An arginine on a helix sets a positive charge beside a small hydrophobic patch on the target, a DUF7344 domain-containing protein from Natrarchaeobius chitinivorans. The binder is a nanobody, numbered sequentially along its chain.

Target sequence: MDAGLSTDEVLRLLSDARIRTIVTYLYDRPDATLEELAAIVATVEAARSSTIATPTDYERATVELYHSTLPRLDDHEFVSFDPDEGIVRATDVPPPVHALLGITDPQ

Starting nanobody: QVQLVESGGGLVQPGGSLRLSCAASGFDINVFNVGWFRQDPGKEREFVAALRRLGSSAAYADSVKGRFTISRDNAKNTLYLQMNNPKPEDTAVYYCARSVEFPISPPPEEYDYWGQGTQVTVSS

Predicted complex (target, then binder):
Amino acid sequence: MDAGLSTDEVLRLLSDARIRTIVTYLYDRPDATLEELAAIVATVEAARSSTIATPTDYERATVELYHSTLPRLDDHEFVSFDPDEGIVRATDVPPPVHALLGITDPQ
Amino acid sequence: QVQLVESGGGLVQPGGSLRLSCAASGFDINVFNVGWFRQDPGKEREFVAALRRLGSSAAYADSVKGRFTISRDNAKNTLYLQMNNPKPEDTAVYYCARSVEFPISPPPEEYDYWGQGTQVTVSS
């Protein structure tokens, strides 16, 4: 893997389904709000459990993203997260990461 | 309950066009990778096209590139396959399917729900 991260660190990061969803979403939408990302994460999680996301699910996703997921992505420079404004921007994620996620063809 | 229902199959002339639809229910079509496969009798299902979850990236089998276009309409929760310039070898039963995550065009066993199929026959 590129960008100064070890292969183990990248694989640990991508083992989190919320991280995979956020990075996938931002590929075509490089700017997003915390609220948008939380809505997508909650929607995906509910769909995987054959349910529909509730207001409580959205609130829980918001808390998780704000306090854990987005700071972790920011620390690894996969996103730029402004917690005061609630704005998230895609960064230059290494191309092999996008290939692993099925966004681009691997080579 | 998750369901995928194909429609729009039928007889088409070579060089014509046909659009297949796949109506999804029980889930938001935007949050899974979705795709089309086709099958000749006695053969394994063959990948045709897939559309990435949460985005617009598509993958196509080499045999259909430039002729077929995959798309979705999130408001109608429906996946489409536009088949332009079909050839006799495109004759098959076409299935839509969804995949949990990645890769965008996984093997058939990575798809968890399938439609019933719709027959496309390209006259010779």
């Amino acid at each position: 893997m590129d960008a100064g991260l070890s292969t183990d660190e990248v694989l640990r990061l991508l083992s989190d389904a919320r991280i995979r969803t956020i990075v996938t979403y931002l590929y075509d939408r490089p700017d997003a709000t915390l609220e948008e990302l939380a809505a997508i994460v909650a929607t995906v999680e509910a769909a995987r459990s054959s349910t529909i996301a509730t207001p409580t699910d959205y609130e829980r996703a918001t808390v998780e993203l704000y306090h854990s997921t987005l700071p972790r992505l920011d620390d690894h420079e996969f996103v730029s997260f402004d917690p005061d404004e609630g704005i998230v921007r895609a960064t230059d994620v290494p191309p092999p990461v996008h290939a692993l996620l099925g966004i681009t063809d691997p080579q | 309950q998750v369901q995928l229902v194909e429609s729009g199959g039928g007889l088409v002339q070579p060089g014509g066009s046909l659009r297949l639809s796949c109506a999804a229910s029980g889930f938001d079509i935007n949050v899974f990778n979705v795709g089309w496969f086709r099958q000749d009798p006695g053969k394994e299902r063959e990948f045709v096209a897939a559309l990435r979850r949460l985005g617009s990236s598509a993958a196509y089998a080499d045999s259909v590139k430039g002729r077929f276009t995959i798309s979705r309409d999130n408001a109608k929760n429906t996946l489409y396959l536009q088949m332009n310039n079909p050839k006799p070898e495109d004759t098959a039963v076409y299935y839509c399917a969804r995949s949990v995550e990645f890769p965008i065009s996984p093997p058939p066993e990575e798809y968890d729900y399938w439609g019933q199929g719709t027959q496309v026959t390209v006259s010779s």

That arginine is the target's R48, and the patch includes V44 and A47. All structures and binding changes here are computed predictions, with none measured in the lab. Every mutation is in the binder, and each variant is compared with the parent sequence, the best design up to that point.

The first variant carries S to D at position 56 and S to H at position 57 in CDR2, plus E to R at position 101 in CDR3. S56 hydrogen-bonds to target D28, S57 grazes target I103, and E101 forms salt bridges with target R20 and R48. For this variant, the predicted binding affinity declines. No reliable bound structure emerges. Charge repulsion is a plausible cause, since an aspartate would face D28 and an arginine would face R20 and R48.

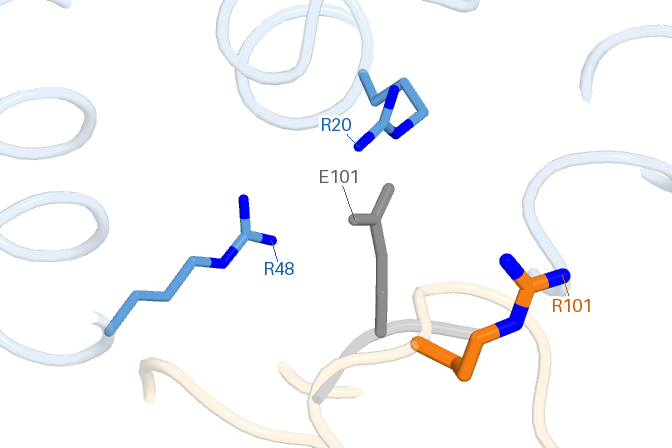
E to R at position 101, laid onto the parent's pose near target R20 and R48, with the old side chain gray, the new one orange and target residues blue. Throughout, dashed lines are the polar contacts of just the one model drawn; the text follows the consensus of the predictions, so the two can differ.

The next variant has D to A at position 28 and F to W at position 32 in CDR1, with F to V at position 102 in CDR3. Binder D28 brushes target T43, F32 rests on target A47, and F102 on target L101. Modelled recognition of the target is poorer, and the placement is uncertain. Enlarging one aromatic side chain while removing another may spoil the hydrophobic fit.

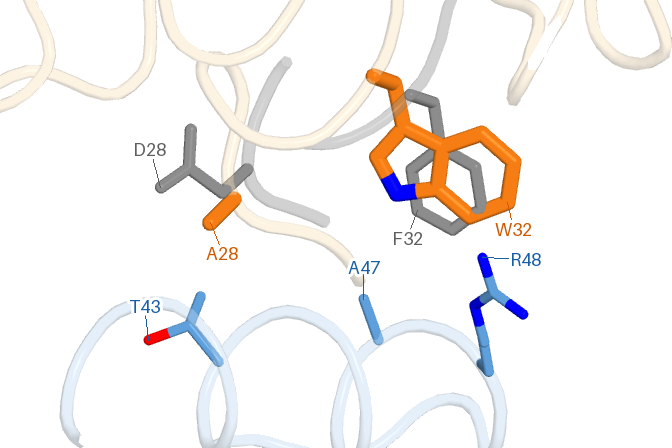
F to W at position 32 and D to A at position 28, with target T43, A47 and R48.

R to K at position 52 changes a CDR2 residue that forms a salt bridge with target D28, hydrogen-bonds to the T24 backbone and touches I103. This mutation is predicted to strengthen the interaction. K52 hydrogen-bonds to the backbone of target L101 and lies against G102, while binder L54 gains a backbone hydrogen bond to target R29. Lysine keeps the charge in a smaller head group, which may let the loop settle better despite losing the salt bridge. This variant becomes the parent sequence.

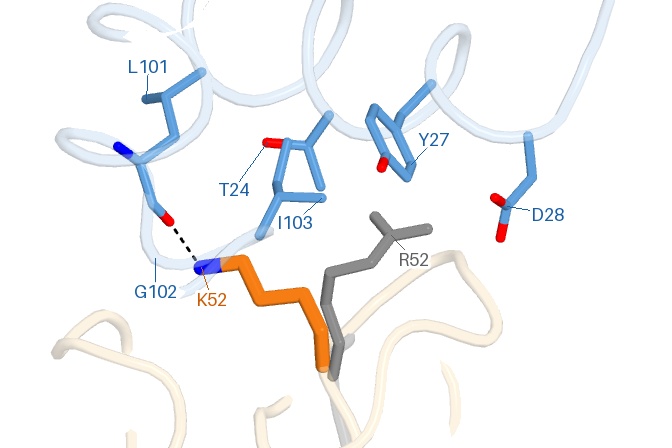
R to K at position 52, with target T24, Y27, D28, L101, G102 and I103.

V to L at position 31 lengthens a CDR1 side chain that sits against target V44. What it does to predicted binding is weaken it greatly, leaving no dependable pose. Leucine may be hard to accommodate among this parent's neighboring side chains, though the contacts do not establish a cause.

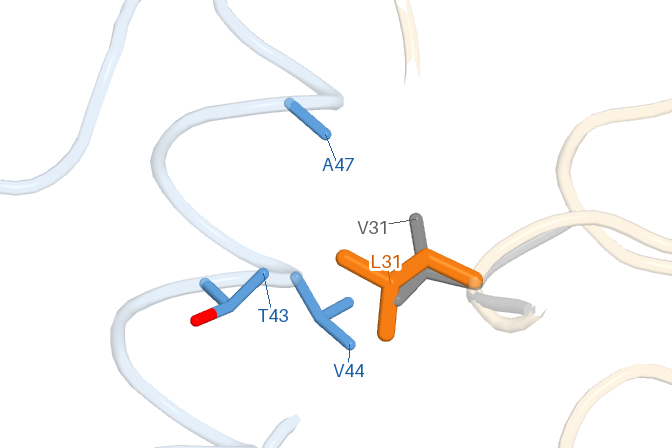
V to L at position 31, laid onto the parent's pose near target T43, V44 and A47.

K to N at position 52 and R to Q at position 53 come with P to R at position 107 in CDR3. K52 reaches the target's L101 backbone, R53 hydrogen-bonds to target T21 near the like charge of R48, and P107 has no steady partner. As modelled, the combination appears to impair binding severely, and its docking is unresolved. Asparagine may be too short to do the lysine's job, but its effect is not isolated.

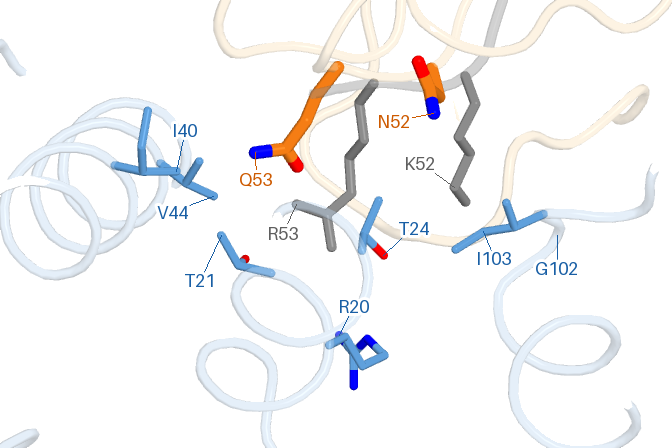
R to Q at position 53 and K to N at position 52, with target R20, T21, T24, I40, V44, G102 and I103.

Another variant combines L to Y at position 54, V to Q at position 100 and I to E at position 104. L54 nestles among target T21, T24, Y25 and I40. In CDR3, V100 leans on target R48 and I104 skims target G102. The predicted outcome against the parent sequence is a large loss, with no trustworthy complex. Tyrosine may overfill the space that leucine occupies.

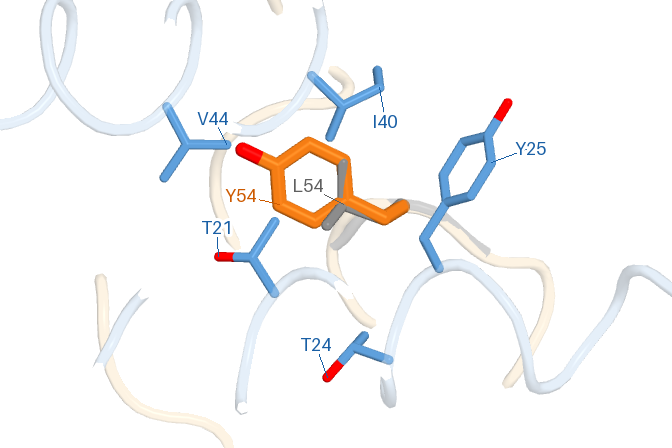
L to Y at position 54, laid onto the parent's pose among target T21, T24, Y25, I40 and V44.

V to L at position 31 returns, now with R to Y at position 53 and I to V at position 104. The old residues respectively touch target V44, hydrogen-bond to T21 close to R48, and graze G102. For this variant, the computed affinity improves. Y53 keeps the T21 hydrogen bond and lays its ring against target T21, T24, V44 and R48. L31 meets target A47, binder F32 adds contact with R48, and V104 still only grazes G102, while binder L54 lets go of T21 and T24.

Tyrosine plausibly relieves the repulsion with R48 and covers more surface, although no variant tests it alone. Since L31 by itself was a large predicted loss, its effect evidently depends on context. All three mutations enter the parent sequence.

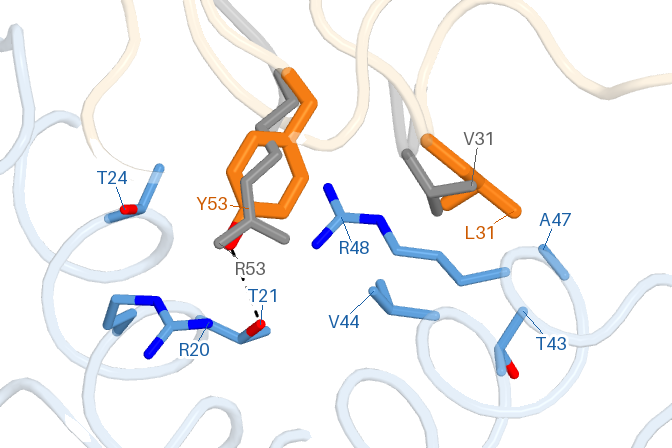
R to Y at position 53 and V to L at position 31, with target R20, T21, T24, T43, V44, A47 and R48.

V to D at position 100 replaces the CDR3 valine lying against target R48. Predicted recognition of the target is intact, about level with the parent's. D100 still touches R48 and adds a backbone hydrogen bond to it, and binder L31 picks up target T43. No salt bridge appears, which may be why the opposite charge brings no clear benefit. The parent sequence keeps valine.

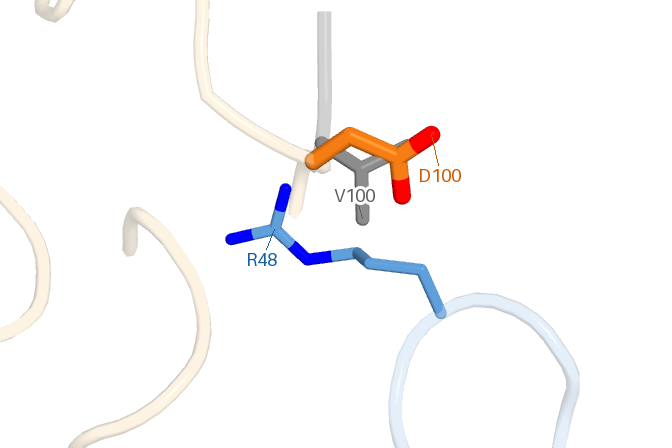
V to D at position 100, beside target R48.

L to F at position 54 alters the residue that contacts target Y25 and I40 and hydrogen-bonds through its backbone to R29. The thing to know about this mutation is that it sharply weakens the modelled interaction. The binder finds no convincing position. Together with the earlier tyrosine variant, this suggests that the space suits a branched aliphatic side chain better than a rigid ring.

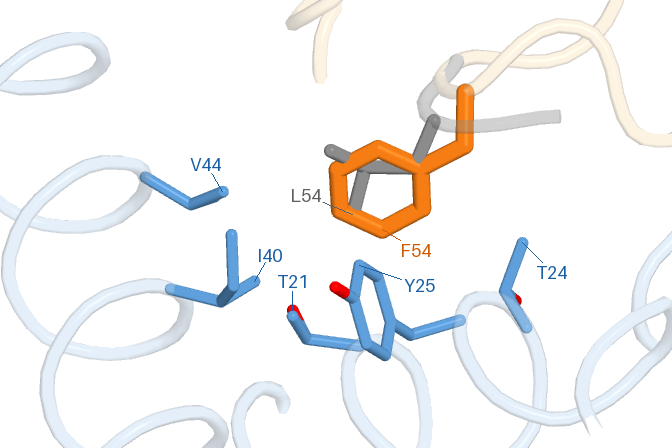
L to F at position 54, with target T21, T24, Y25, I40 and V44.

V to A at position 34 in CDR1 joins K to R at position 52 and Y to P at position 53. V34 has no steady target contact, K52 touches target T24, I103 and the L101 backbone, and Y53 spans T21 to R48. Together they are expected to weaken binding greatly, and the pose is indeterminate. The variant undoes the favored lysine, removes the ring and constrains the CDR2 backbone, any of which could contribute.

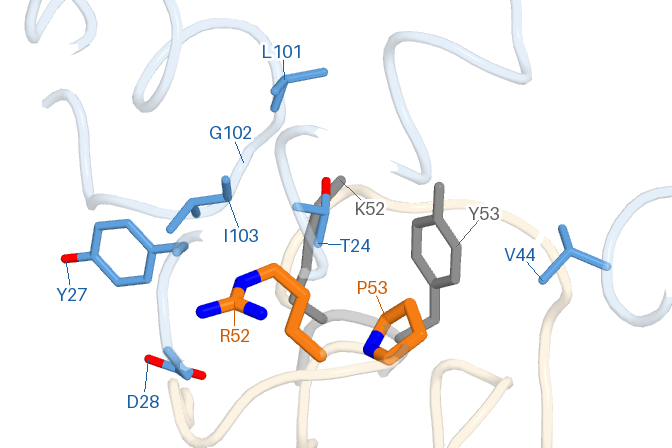
K to R at position 52 and Y to P at position 53, with target T24, Y27, D28, V44, L101, G102 and I103.

Y to A at position 53 trims the side chain that hydrogen-bonds to target T21 and covers T24, V44 and R48. Modelled alone, it appears to impair binding severely, with no settled complex. A methyl group can supply neither the hydrogen bond nor the broad surface, so this side chain probably anchors the interface.

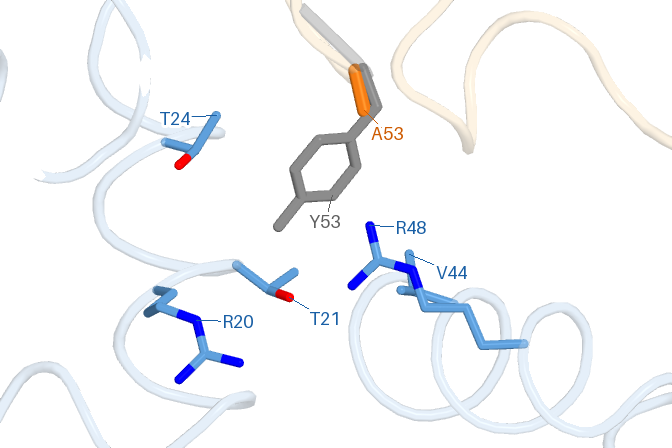
Y to A at position 53, with target R20, T21, T24, V44 and R48.

F to Y at position 32 accompanies Y to K at position 53 and A to V at position 58. F32 covers target A47 and R48, Y53 holds its place between T21 and R48, and A58 in CDR2 skims target D105. The computed outcome relative to the parent sequence is a large loss, without a credible pose. Lysine would remove the ring and return a positive charge near R48, a likely contributor.

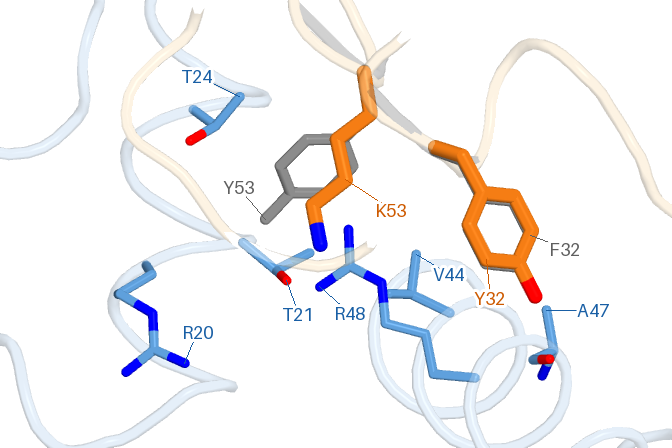
Y to K at position 53 and F to Y at position 32, laid onto the parent's pose near target R20, T21, T24, V44, A47 and R48.

The following variant has F to D at position 32, Y to N at position 53 and S to W at position 57. F32 and Y53 both lie against target R48, and S57 touches target I103. Here the predicted affinity declines steeply and the arrangement is unclear. Swapping both rings around R48 for small polar groups probably costs packing, and leaves the tryptophan's own effect unreadable.

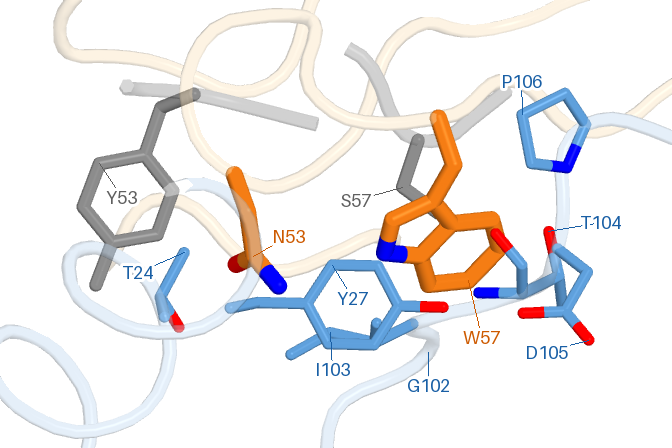
Y to N at position 53 and S to W at position 57, laid onto the parent's pose near target T24, Y27 and G102 through P106.

F to Y at position 32 is next combined with G to R at position 55 and F to L at position 102. F32 contacts target A47 and R48, G55 in CDR2 lies just within reach of target D28, and F102 brushes target L101. Modelled recognition is far poorer, with no reliable docking. Arginine might seem suited to D28, but the loop may need glycine's small size and flexibility. The other mutations could equally be responsible.

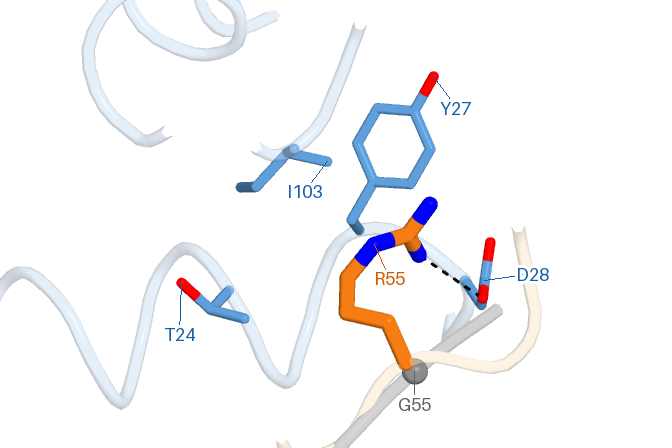
G to R at position 55, with target T24, Y27, D28 and I103.

S to W at position 57 now comes with P to Q at position 103 and P to R at position 107. S57 touches target I103, P103 in CDR3 grazes target L100, and P107 has no lasting contact. This set is predicted to strengthen the interaction. W57 spreads across target Y27, I103, T104 and D105, while Q103 hydrogen-bonds to the target's A99 backbone and meets G102. R107 finds no partner, and binder Y53 loses its packing against T21 but keeps the hydrogen bond.

The broad indole and the new hydrogen bond are plausible sources of the gain, though neither is isolated. W57 and R107 each appeared in a losing variant, so a combined loss need not condemn every mutation in it. This variant becomes the parent sequence.

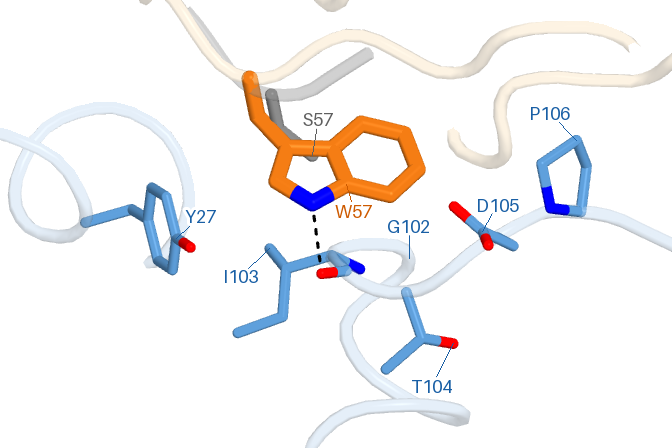
S to W at position 57, with target Y27 and G102 through P106.

S to N at position 56 is joined by F to I at position 102 and S to N at position 105. S56 hydrogen-bonds to target D28 through side chain and backbone, F102 lies against target R20 and L101, and S105 in CDR3 skims target P106. The effect on predicted binding is to weaken it greatly, leaving the pose in doubt. Asparagine may not reproduce serine's short hydrogen bond, and isoleucine offers less flat surface than phenylalanine.

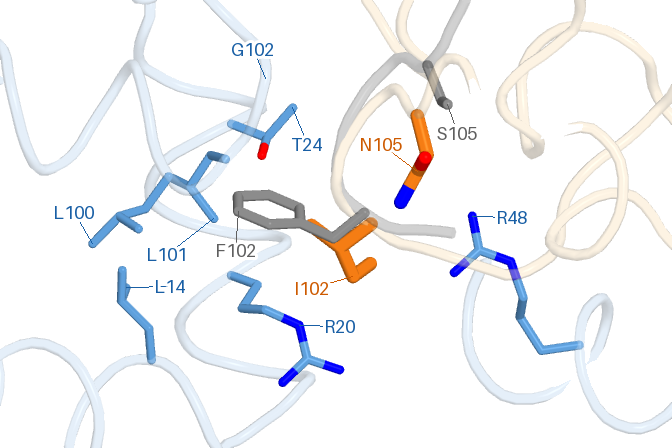
F to I at position 102 and S to N at position 105, with target L14, R20, T24, R48, L100, L101 and G102.

Y to W at position 53, L to Y at position 54 and S to V at position 56 all fall in CDR2. Y53 bonds to target T21, L54 fits against Y25, I40 and V44, and S56 bonds to D28. The modelled combination appears to impair binding severely, and no dependable complex forms. Position 54 again receives a ring, the bulkier tryptophan may add crowding, and valine has no hydroxyl for D28.

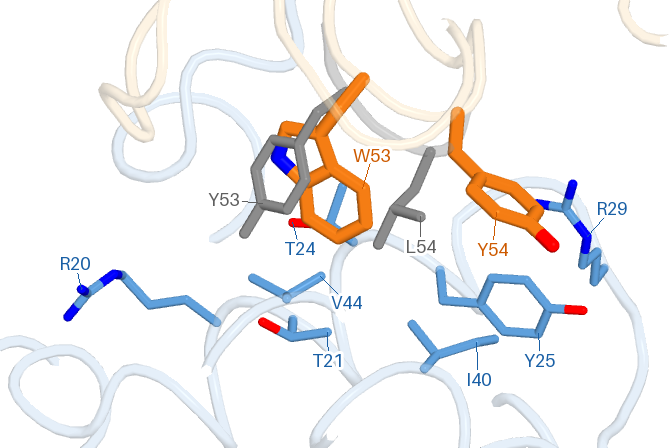
L to Y at position 54 and Y to W at position 53, with target R20, T21, T24, Y25, R29, I40 and V44.

F to M at position 32 comes with S to T at position 56 and S to D at position 105. F32 covers target A47 and R48, S56 bonds to D28, and S105 brushes P106. The predicted outcome against the parent sequence is a large loss. M32 keeps both partners, but T56 retains only the backbone bond to D28, and binder D105 has no steady contact. Elsewhere, binder L31 loses a backbone bond to R48, Y53 trades target T24 for R48, and W57 trades Y27 for G102. The missing side-chain bond and these shifts suggest that even conservative mutations can unseat the loops.

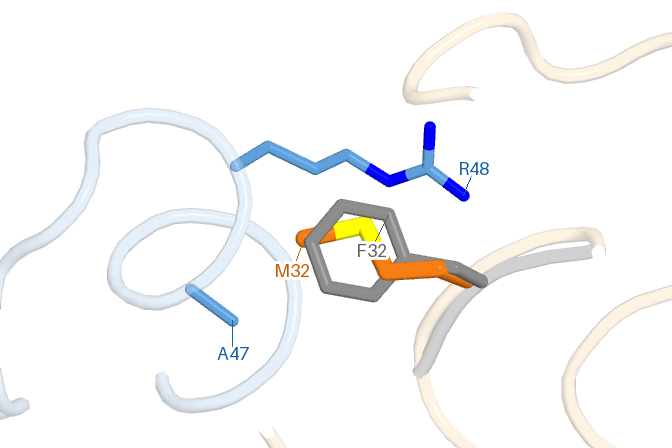
F to M at position 32, with target A47 and R48.

The best design overall is the parent sequence carrying L31, K52, Y53, W57, Q103, V104 and R107. Its modelled interface is confident, and its predicted binding is far better than the starting nanobody's.

Final sequence: QVQLVESGGGLVQPGGSLRLSCAASGFDINLFNVGWFRQDPGKEREFVAALKYLGSWAAYADSVKGRFTISRDNAKNTLYLQMNNPKPEDTAVYYCARSVEFQVSPRPEEYDYWGQGTQVTVSS

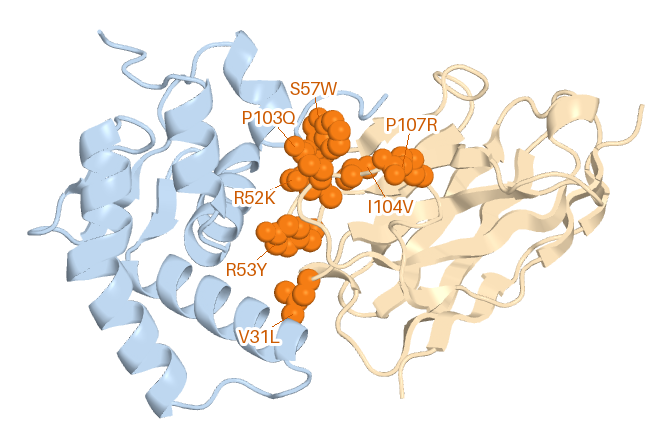
The final complex, with the target pale blue, the binder pale orange and side chains that differ from the start as orange spheres.

The predictions favor a binder whose CDR2 carries the interface. They prefer lysine to arginine at position 52, near target T24, and favor a tyrosine at 53 that bonds to T21 and covers nonpolar surface. Leucine at 54 fits target Y25, I40 and V44, and serine at 56 bonds to D28. With less certain individual credit, tryptophan at 57 covers target Y27 and I103 through D105, and glutamine at 103 reaches the A99 backbone. Around this core, binder L31 and F32 cover target A47 and R48, and F102 covers R20 and L101. The framework adds F47 against target P106 and a salt bridge from K65 to target D105. Position 100 accepts valine or aspartate.

The predictions most clearly disfavor a ring at position 54, alanine at 53, and leucine at 31 without its accompanying mutations. Evidence from combined mutations also argues against replacing F32, S56 or F102, and against introducing like charges opposite the target's D28, R20 or R48.